# Side-chain substitutions in a minibinder against a bacterial uracil-DNA glycosylase-like protein

The target was a bacterial protein containing a uracil-DNA glycosylase-like domain. Its site combined helices and loops, with hydrophobic side chains set among charged ones.

Target sequence: MRSAVPDVLGPDLRVVFVGINPGFASAQAAAHFANPRNDFWRLLHAAGLTPRRLAPREQRELLGFGVGVTNAALRTTAGSGDLRAGDFEGAAARLERIARDLSPGVMAFVGKEAYRGAFGERPAHGLQERTLGDTRLFVLPSTSPANAAVPWEARLRWFRELAALVAGT

Starting 80-residue minibinder: SSSPSSSASRRRRLYHLAKALRKLPRDLREAVRAVREVRAGRRGGESASSERGRELADAAGRGVRRFLYRIRYIVELLAM

Folding the sequences together gives this model.
Amino acid sequence: MRSAVPDVLGPDLRVVFVGINPGFASAQAAAHFANPRNDFWRLLHAAGLTPRRLAPREQRELLGFGVGVTNAALRTTAGSGDLRAGDFEGAAARLERIARDLSPGVMAFVGKEAYRGAFGERPAHGLQERTLGDTRLFVLPSTSPANAAVPWEARLRWFRELAALVAGT
Amino acid sequence: SSSPSSSASRRRRLYHLAKALRKLPRDLREAVRAVREVRAGRRGGESASSERGRELADAAGRGVRRFLYRIRYIVELLAM
Repeated sequence: MRSAVPDVLGPDLRVVFVGINPGFASAQAAAHFANPRNDFWRLLHAAGLTPRRLAPREQRELLGFGVGVTNAALRTTAGSGDLRAGDFEGAAARLERIARDLSPGVMAFVGKEAYRGAFGERPAHGLQERTLGDTRLFVLPSTSPANAAVPWEARLRWFRELAALVAGT
Repeated sequence: SSSPSSSASRRRRLYHLAKALRKLPRDLREAVRAVREVRAGRRGGESASSERGRELADAAGRGVRRFLYRIRYIVELLAM
């Protein structure tokens, strides 16, 4: 299966964000996190990972700021609740390959489901003990409007912790 | 996007293009160096299937792919 949303990957990445899977708005736009209610782009800017708020269609500019984006699962769904275990088949191997090829400082999973889908483990938010080579792994709350349990201020706190980790690498 | 911001968008693209072009020689040198280390290891008797031989080949592959990622990024900026 091929993703409707191409990866944003390149050299000299400080961080690669790993979403769960594309939603329909993202697939239609061929751009990550394109649902207008998704906080991802706003959080990137508020945490200082980008110097301005980027629109989803500007996603390739992320590479100039040392930021990349991929997904753990490639199948487009209305919500991540429609995913099955088989949708994550090969995710760990693919993410490991990205880490080996590009050696980003950090891979940051956007939502515990992205991490759990790839590695089969239930993570806490924050820095993980697992690494992929020299690449550190960090787990963020989901930026989806469906994640009512984690409000904006808490999401921003985690994104700022990530930004501090990224600046230290 | 709107007409008033199109020149700002073009300036941002040119900035990133110039930055990527400045980094291209370094990426090329690193790729060449990694390939040369594979060749040097083989002259020293290192097989491609040994742990060290695989590590050298892996490093060369990473260097070449990193260079190709830079080229792709530059091409995409030029096509915008």

The binder's first helix reached target D12, G64 and F65, while its second ran past target P11, L63 and D101. All structures and outcomes here came from computation, not from measurement. Each variant was made from, and compared with, the best design so far, called the parent.

## 1. Positions 12 and 58

The variant with R to A at position 12 and D to E at position 58 was predicted to bind about as tightly as the parent, which was retained. Binder R12 had formed salt bridges with target E58 and E61 but lay against the like-charged target R52. Alanine removed both attraction and repulsion, perhaps an even trade. Either acid at binder position 58 only grazed target R100.

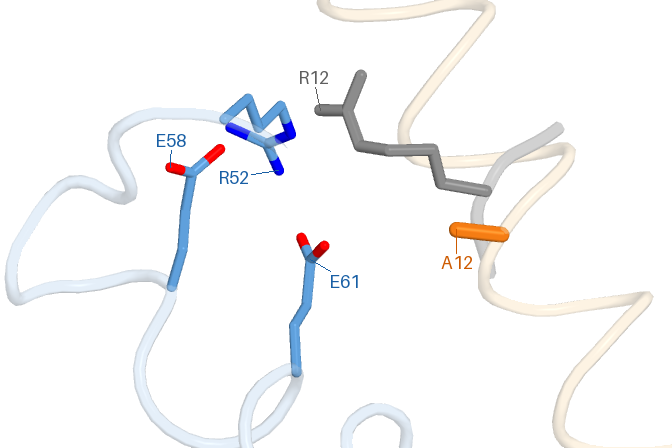
R to A at position 12 (old side chain gray, new orange), with target R52, E58 and E61 in blue. These views use one predicted model apiece and draw its polar contacts as dashes; a bond that most other predictions lack is treated as absent in the text.

## 2. Positions 65 and 70

With R to Q at position 65 and R to Y at position 70, the target was expected to be held more weakly. These second-helix arginines had paired with target D101 and D12, respectively. The variant could not be placed reliably, but losing both salt bridges was a plausible cause.

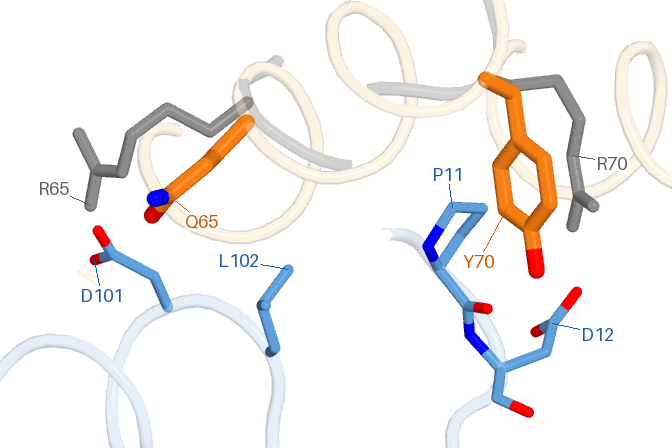
R to Q at position 65 and R to Y at position 70, overlaid on the parent's pose near target D12 and D101.

## 3. Positions 69 and 73

When Y to N at position 69 and Y to L at position 73 were made, modelled binding worsened. Binder Y69 had rested on target L9, G10 and L102, while binder Y73 touched target L63 and hydrogen-bonded to the target G64 backbone. Smaller side chains may have covered this surface poorly, though their placement was uncertain.

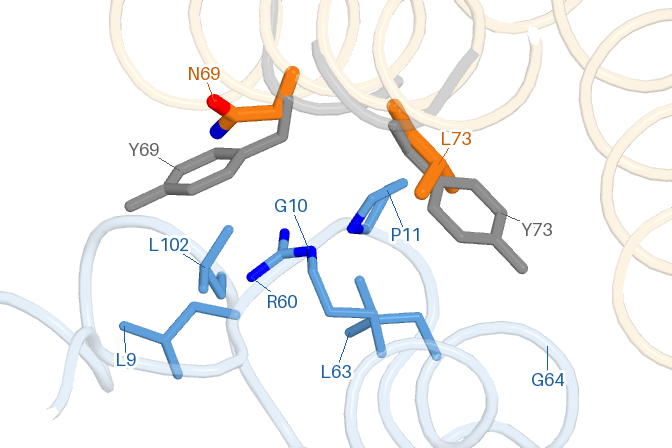
Y to N at position 69 and Y to L at position 73, overlaid on the parent's pose near target L9, L63 and L102.

## 4. Positions 12 and 16

R to W at position 12 and H to N at position 16 appeared to leave predicted affinity far higher, and this variant became the parent. On the first helix, tryptophan exchanged arginine's mixed charge contacts for packing against target G64 and F65. Binder H16 had occupied that patch, whereas asparagine only brushed target G64. Since the alanine variant had brought no gain, adding the large ring probably mattered more than removing arginine, although asparagine's share could not be separated.

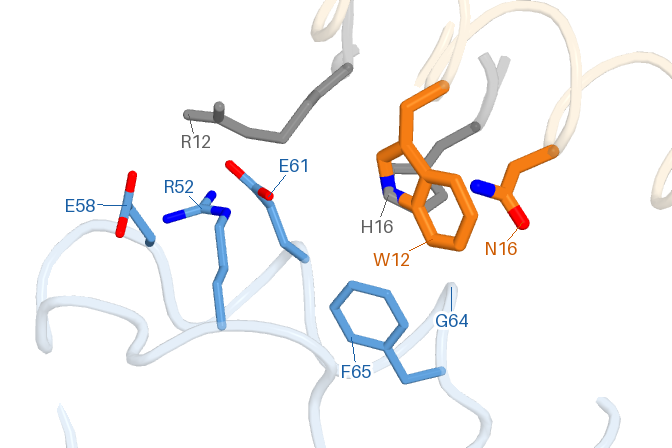
R to W at position 12 and H to N at position 16, with target R52, G64 and F65.

## 5. Positions 28, 62 and 69

The variant with L to R at position 28, R to H at position 62 and Y to M at position 69 was predicted to bind far more tightly and was carried forward. Binder R62 had pressed against the positive target R100. Histidine kept that contact, probably with less repulsion, and hydrogen-bonded to target D101. Flexible methionine preserved tyrosine's packing with target L9 and L102, while binder position 28 had no lasting contact before or after. The binder also shifted on the target, and no single substitution could be credited.

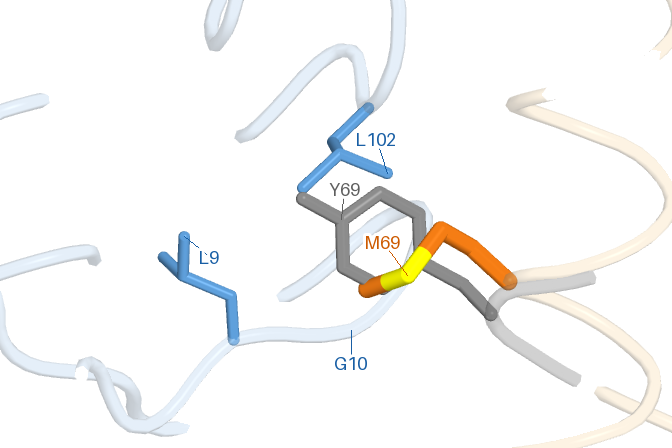
Y to M at position 69, with target L9, G10 and L102.

## 6. Positions 58 and 70

With D to L at position 58 and R to G at position 70, the computed hold on the target was far weaker, and no dependable pose emerged. Binder D58 had formed a salt bridge with target R100, and binder R70 another with target D12. Neither replacement could supply the charge, and glycine may also have loosened the second helix.

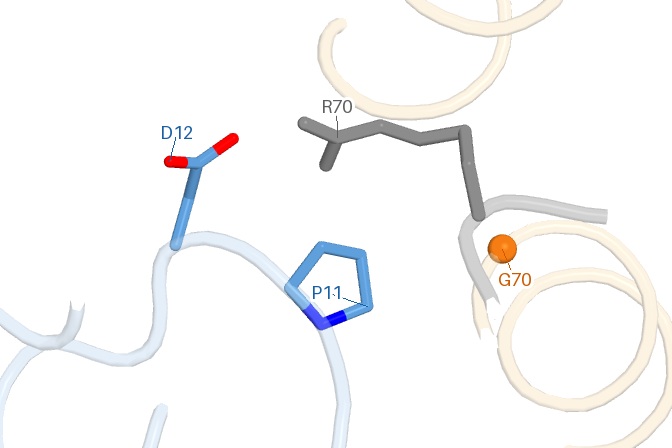
R to G at position 70, with target P11 and D12.

## 7. Positions 62 and 69

When H to S at position 62 and M to Q at position 69 were made, predicted binding was worse. Serine still hydrogen-bonded to target D101 but lacked histidine's packing. Glutamine still touched target L102 but lost target L9, and binder D58 lost its salt bridge. Smaller or more polar side chains apparently fitted this region less well.

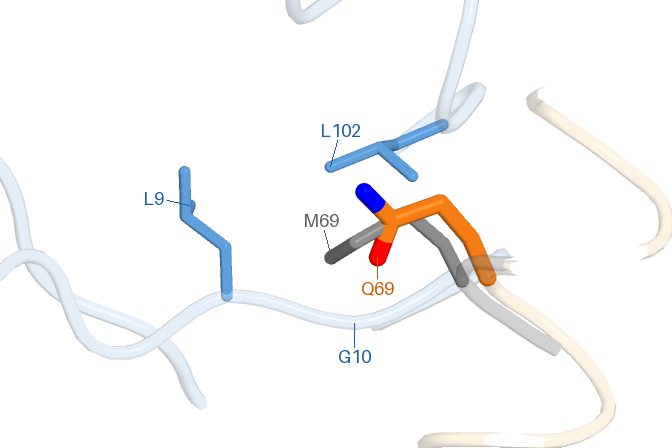
M to Q at position 69, with target L9, G10 and L102.

## 8. Positions 16 and 77

N to L at position 16 and L to T at position 77 seemed to leave computed affinity far lower. In this parent, binder N16 hydrogen-bonded to the target G64 backbone, and binder L77 lay against target L63. The new arrangement was unresolved, but leucine's side chain cannot form hydrogen bonds, and threonine offers less hydrophobic surface.

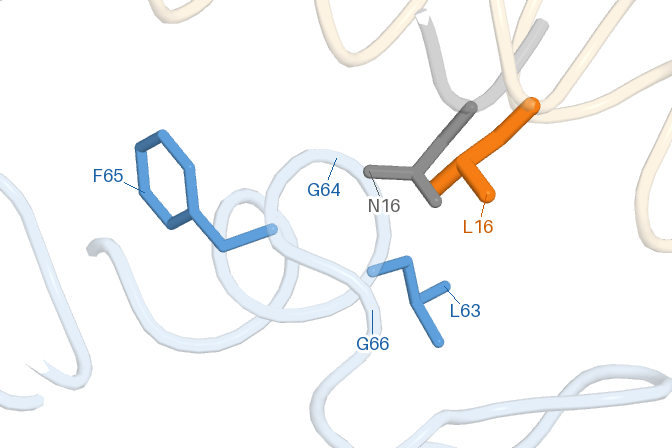
N to L at position 16, with target L63, G64, F65 and G66.

## 9. Positions 5 and 62

The variant with S to Y at position 5 and H to Y at position 62 was predicted to bind far less tightly. Binder S5 had touched target R52, and binder H62 had nestled against target R100 and D101. Either tyrosine might have been too bulky, though there was no trustworthy pose to confirm it.

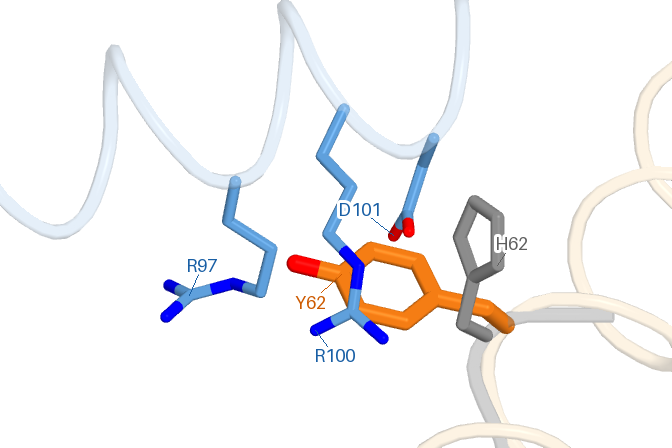
H to Y at position 62, overlaid on the parent's pose near target R97, R100 and D101.

## 10. Positions 23 and 66

With K to E at position 23 and R to E at position 66, the target was expected to be held far more weakly. Binder K23 had formed a salt bridge with target D12, while binder R66 skimmed target R100, D101 and S103. The reversed charges probably set acids against acids, although the variant's geometry remained uncertain.

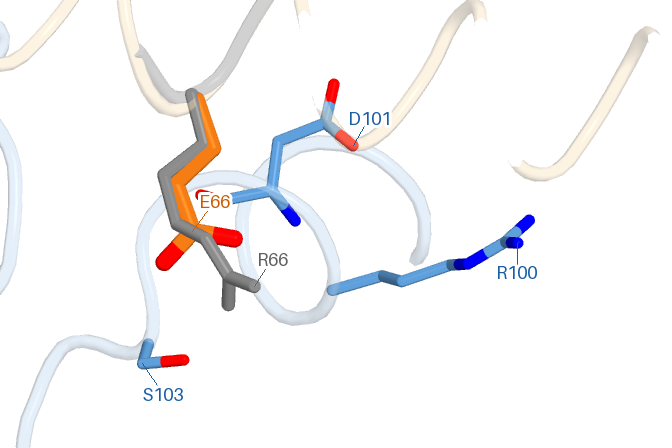
R to E at position 66, overlaid on the parent's pose near target R100, D101 and S103.

## 11. Positions 73 and 76

When Y to Q at position 73 and E to D at position 76 were made, modelled binding was far worse. Tyrosine had spanned target G10, P11, L13 and L63 and hydrogen-bonded to the target L63 backbone, whereas glutamine engaged only target P11. Binder L77 also lost its packing. Aspartate kept the salt bridge to target R60, suggesting that the cost lay in packing rather than charge.

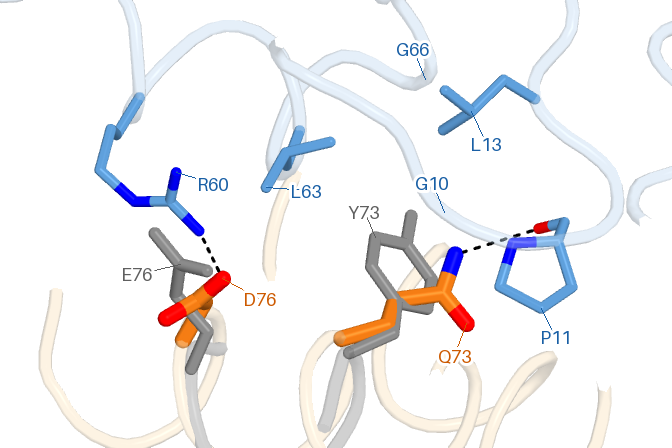
Y to Q at position 73 and E to D at position 76, with target P11, R60 and L63.

## 12. Positions 19, 62 and 65

K to H at position 19, H to Y at position 62 and R to D at position 65 appeared to leave predicted affinity far lower. Binder K19 had only grazed target D12, but binder H62 and R65 had both engaged target D101. No reliable complex emerged; plausibly, aspartate repelled that acid and tyrosine disturbed histidine's niche.

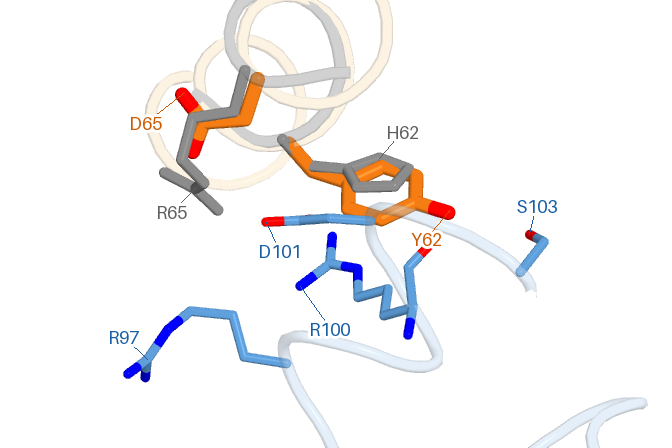
H to Y at position 62 and R to D at position 65, overlaid on the parent's pose near target R100 and D101.

## 13. Positions 8 and 76

The variant with A to G at position 8 and E to M at position 76 was computed to bind far less tightly. Methionine gave up the salt bridge to target R60 and settled on target L63, which binder L77 no longer reached. Glycine lost a faint contact with target P51 and may have destabilized the first helix.

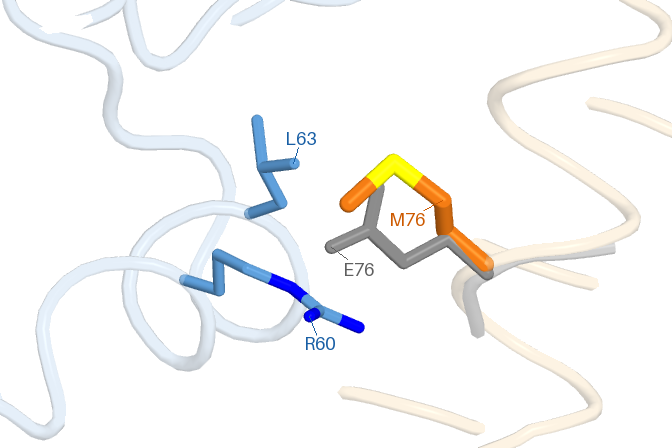
E to M at position 76, with target R60 and L63.

## 14. Positions 13, 73 and 76

With R to I at position 13, Y to F at position 73 and E to Q at position 76, the predicted hold was far weaker and the pose unclear. Binder R13 had met target G64 through packing and a backbone hydrogen bond. Phenylalanine lacked the hydroxyl for bonding to target L63, and glutamine lacked the charge for target R60. Any of the three could have contributed.

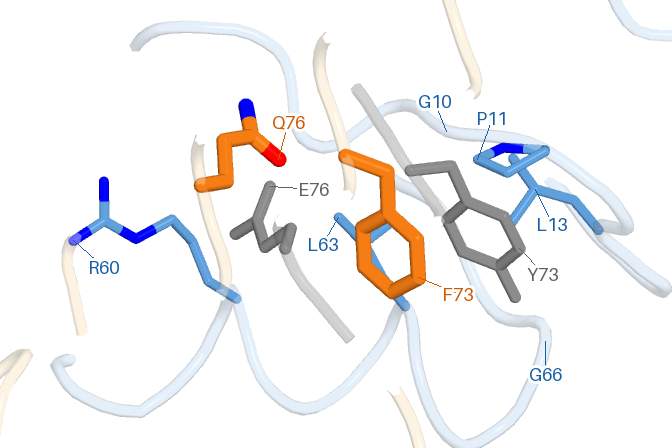
Y to F at position 73 and E to Q at position 76, with target P11, R60 and L63.

## 15. Positions 8 and 41

When A to E at position 8 and G to A at position 41 were made, modelled binding improved, giving a new parent. The longer glutamate leaned on target P51, which alanine had scarcely reached. Binder W12 left target L49, T50 and P51 for target R14. Binder position 41 made no steady contact either way, but alanine may have stabilized the first helix.

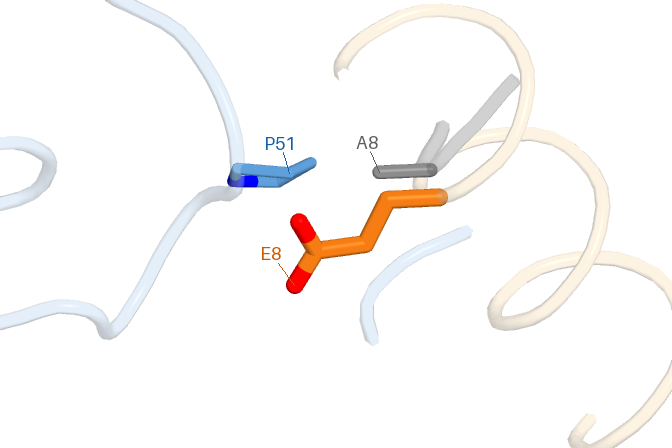
A to E at position 8, with target P51.

## 16. Positions 5, 12 and 77

S to V at position 5, W to K at position 12 and L to F at position 77 seemed to leave predicted affinity far lower. Binder S5 had been peripheral, but binder W12 had rested on target R14 and F65, and binder L77 on target L63. Lysine may have repelled target R14 and phenylalanine crowded target L63, though the variant could not be positioned with confidence.

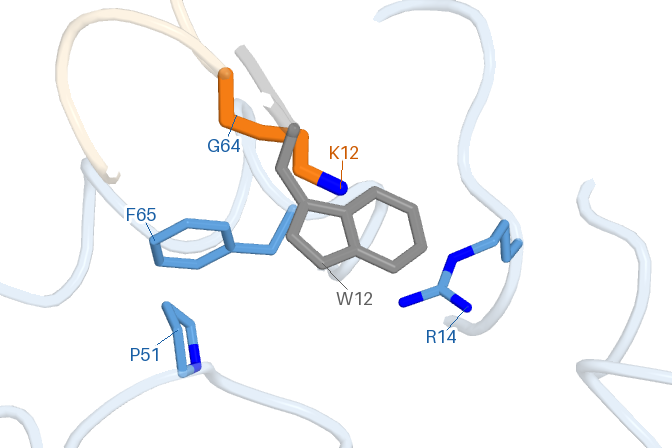
W to K at position 12, with target R14, P51, G64 and F65.

## What the predictions favored

Variant 15 was the best overall, with a confidently modelled interface and far better predicted binding than the start. It combined the substitutions of variants 4, 5 and 15.

Final sequence: SSSPSSSESRRWRLYNLAKALRKLPRDRREAVRAVREVRAARRGGESASSERGRELADAAGHGVRRFLMRIRYIVELLAM

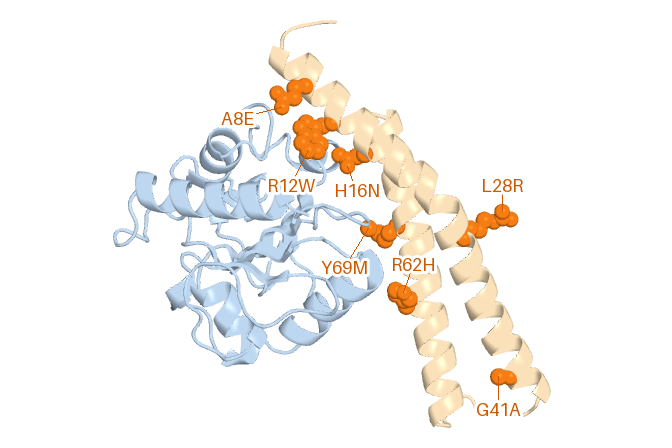
The final complex, with the target pale blue, the binder pale orange and side chains differing from the start as orange spheres.

Because substitutions came in groups, preferences at single positions remained inferences. For packing, the predictions favored binder W12 on target R14 and F65, binder M69 on target L9 and L102, and binder Y73 and L77 around target L63. They also favored compact hydrogen-bonding side chains: binder N16 for the target G64 backbone and binder H62 for target D101.

Around these, the predictions favored complementary charges. Binder K23 and R70 faced target D12, binder R65 faced target D101, and binder D58 and E76 faced target R100 and R60, respectively. They disfavored variants that neutralized or reversed those charges, put small or polar residues in place of the final packing side chains, introduced tyrosine at binder position 62, or added glycine to the helices.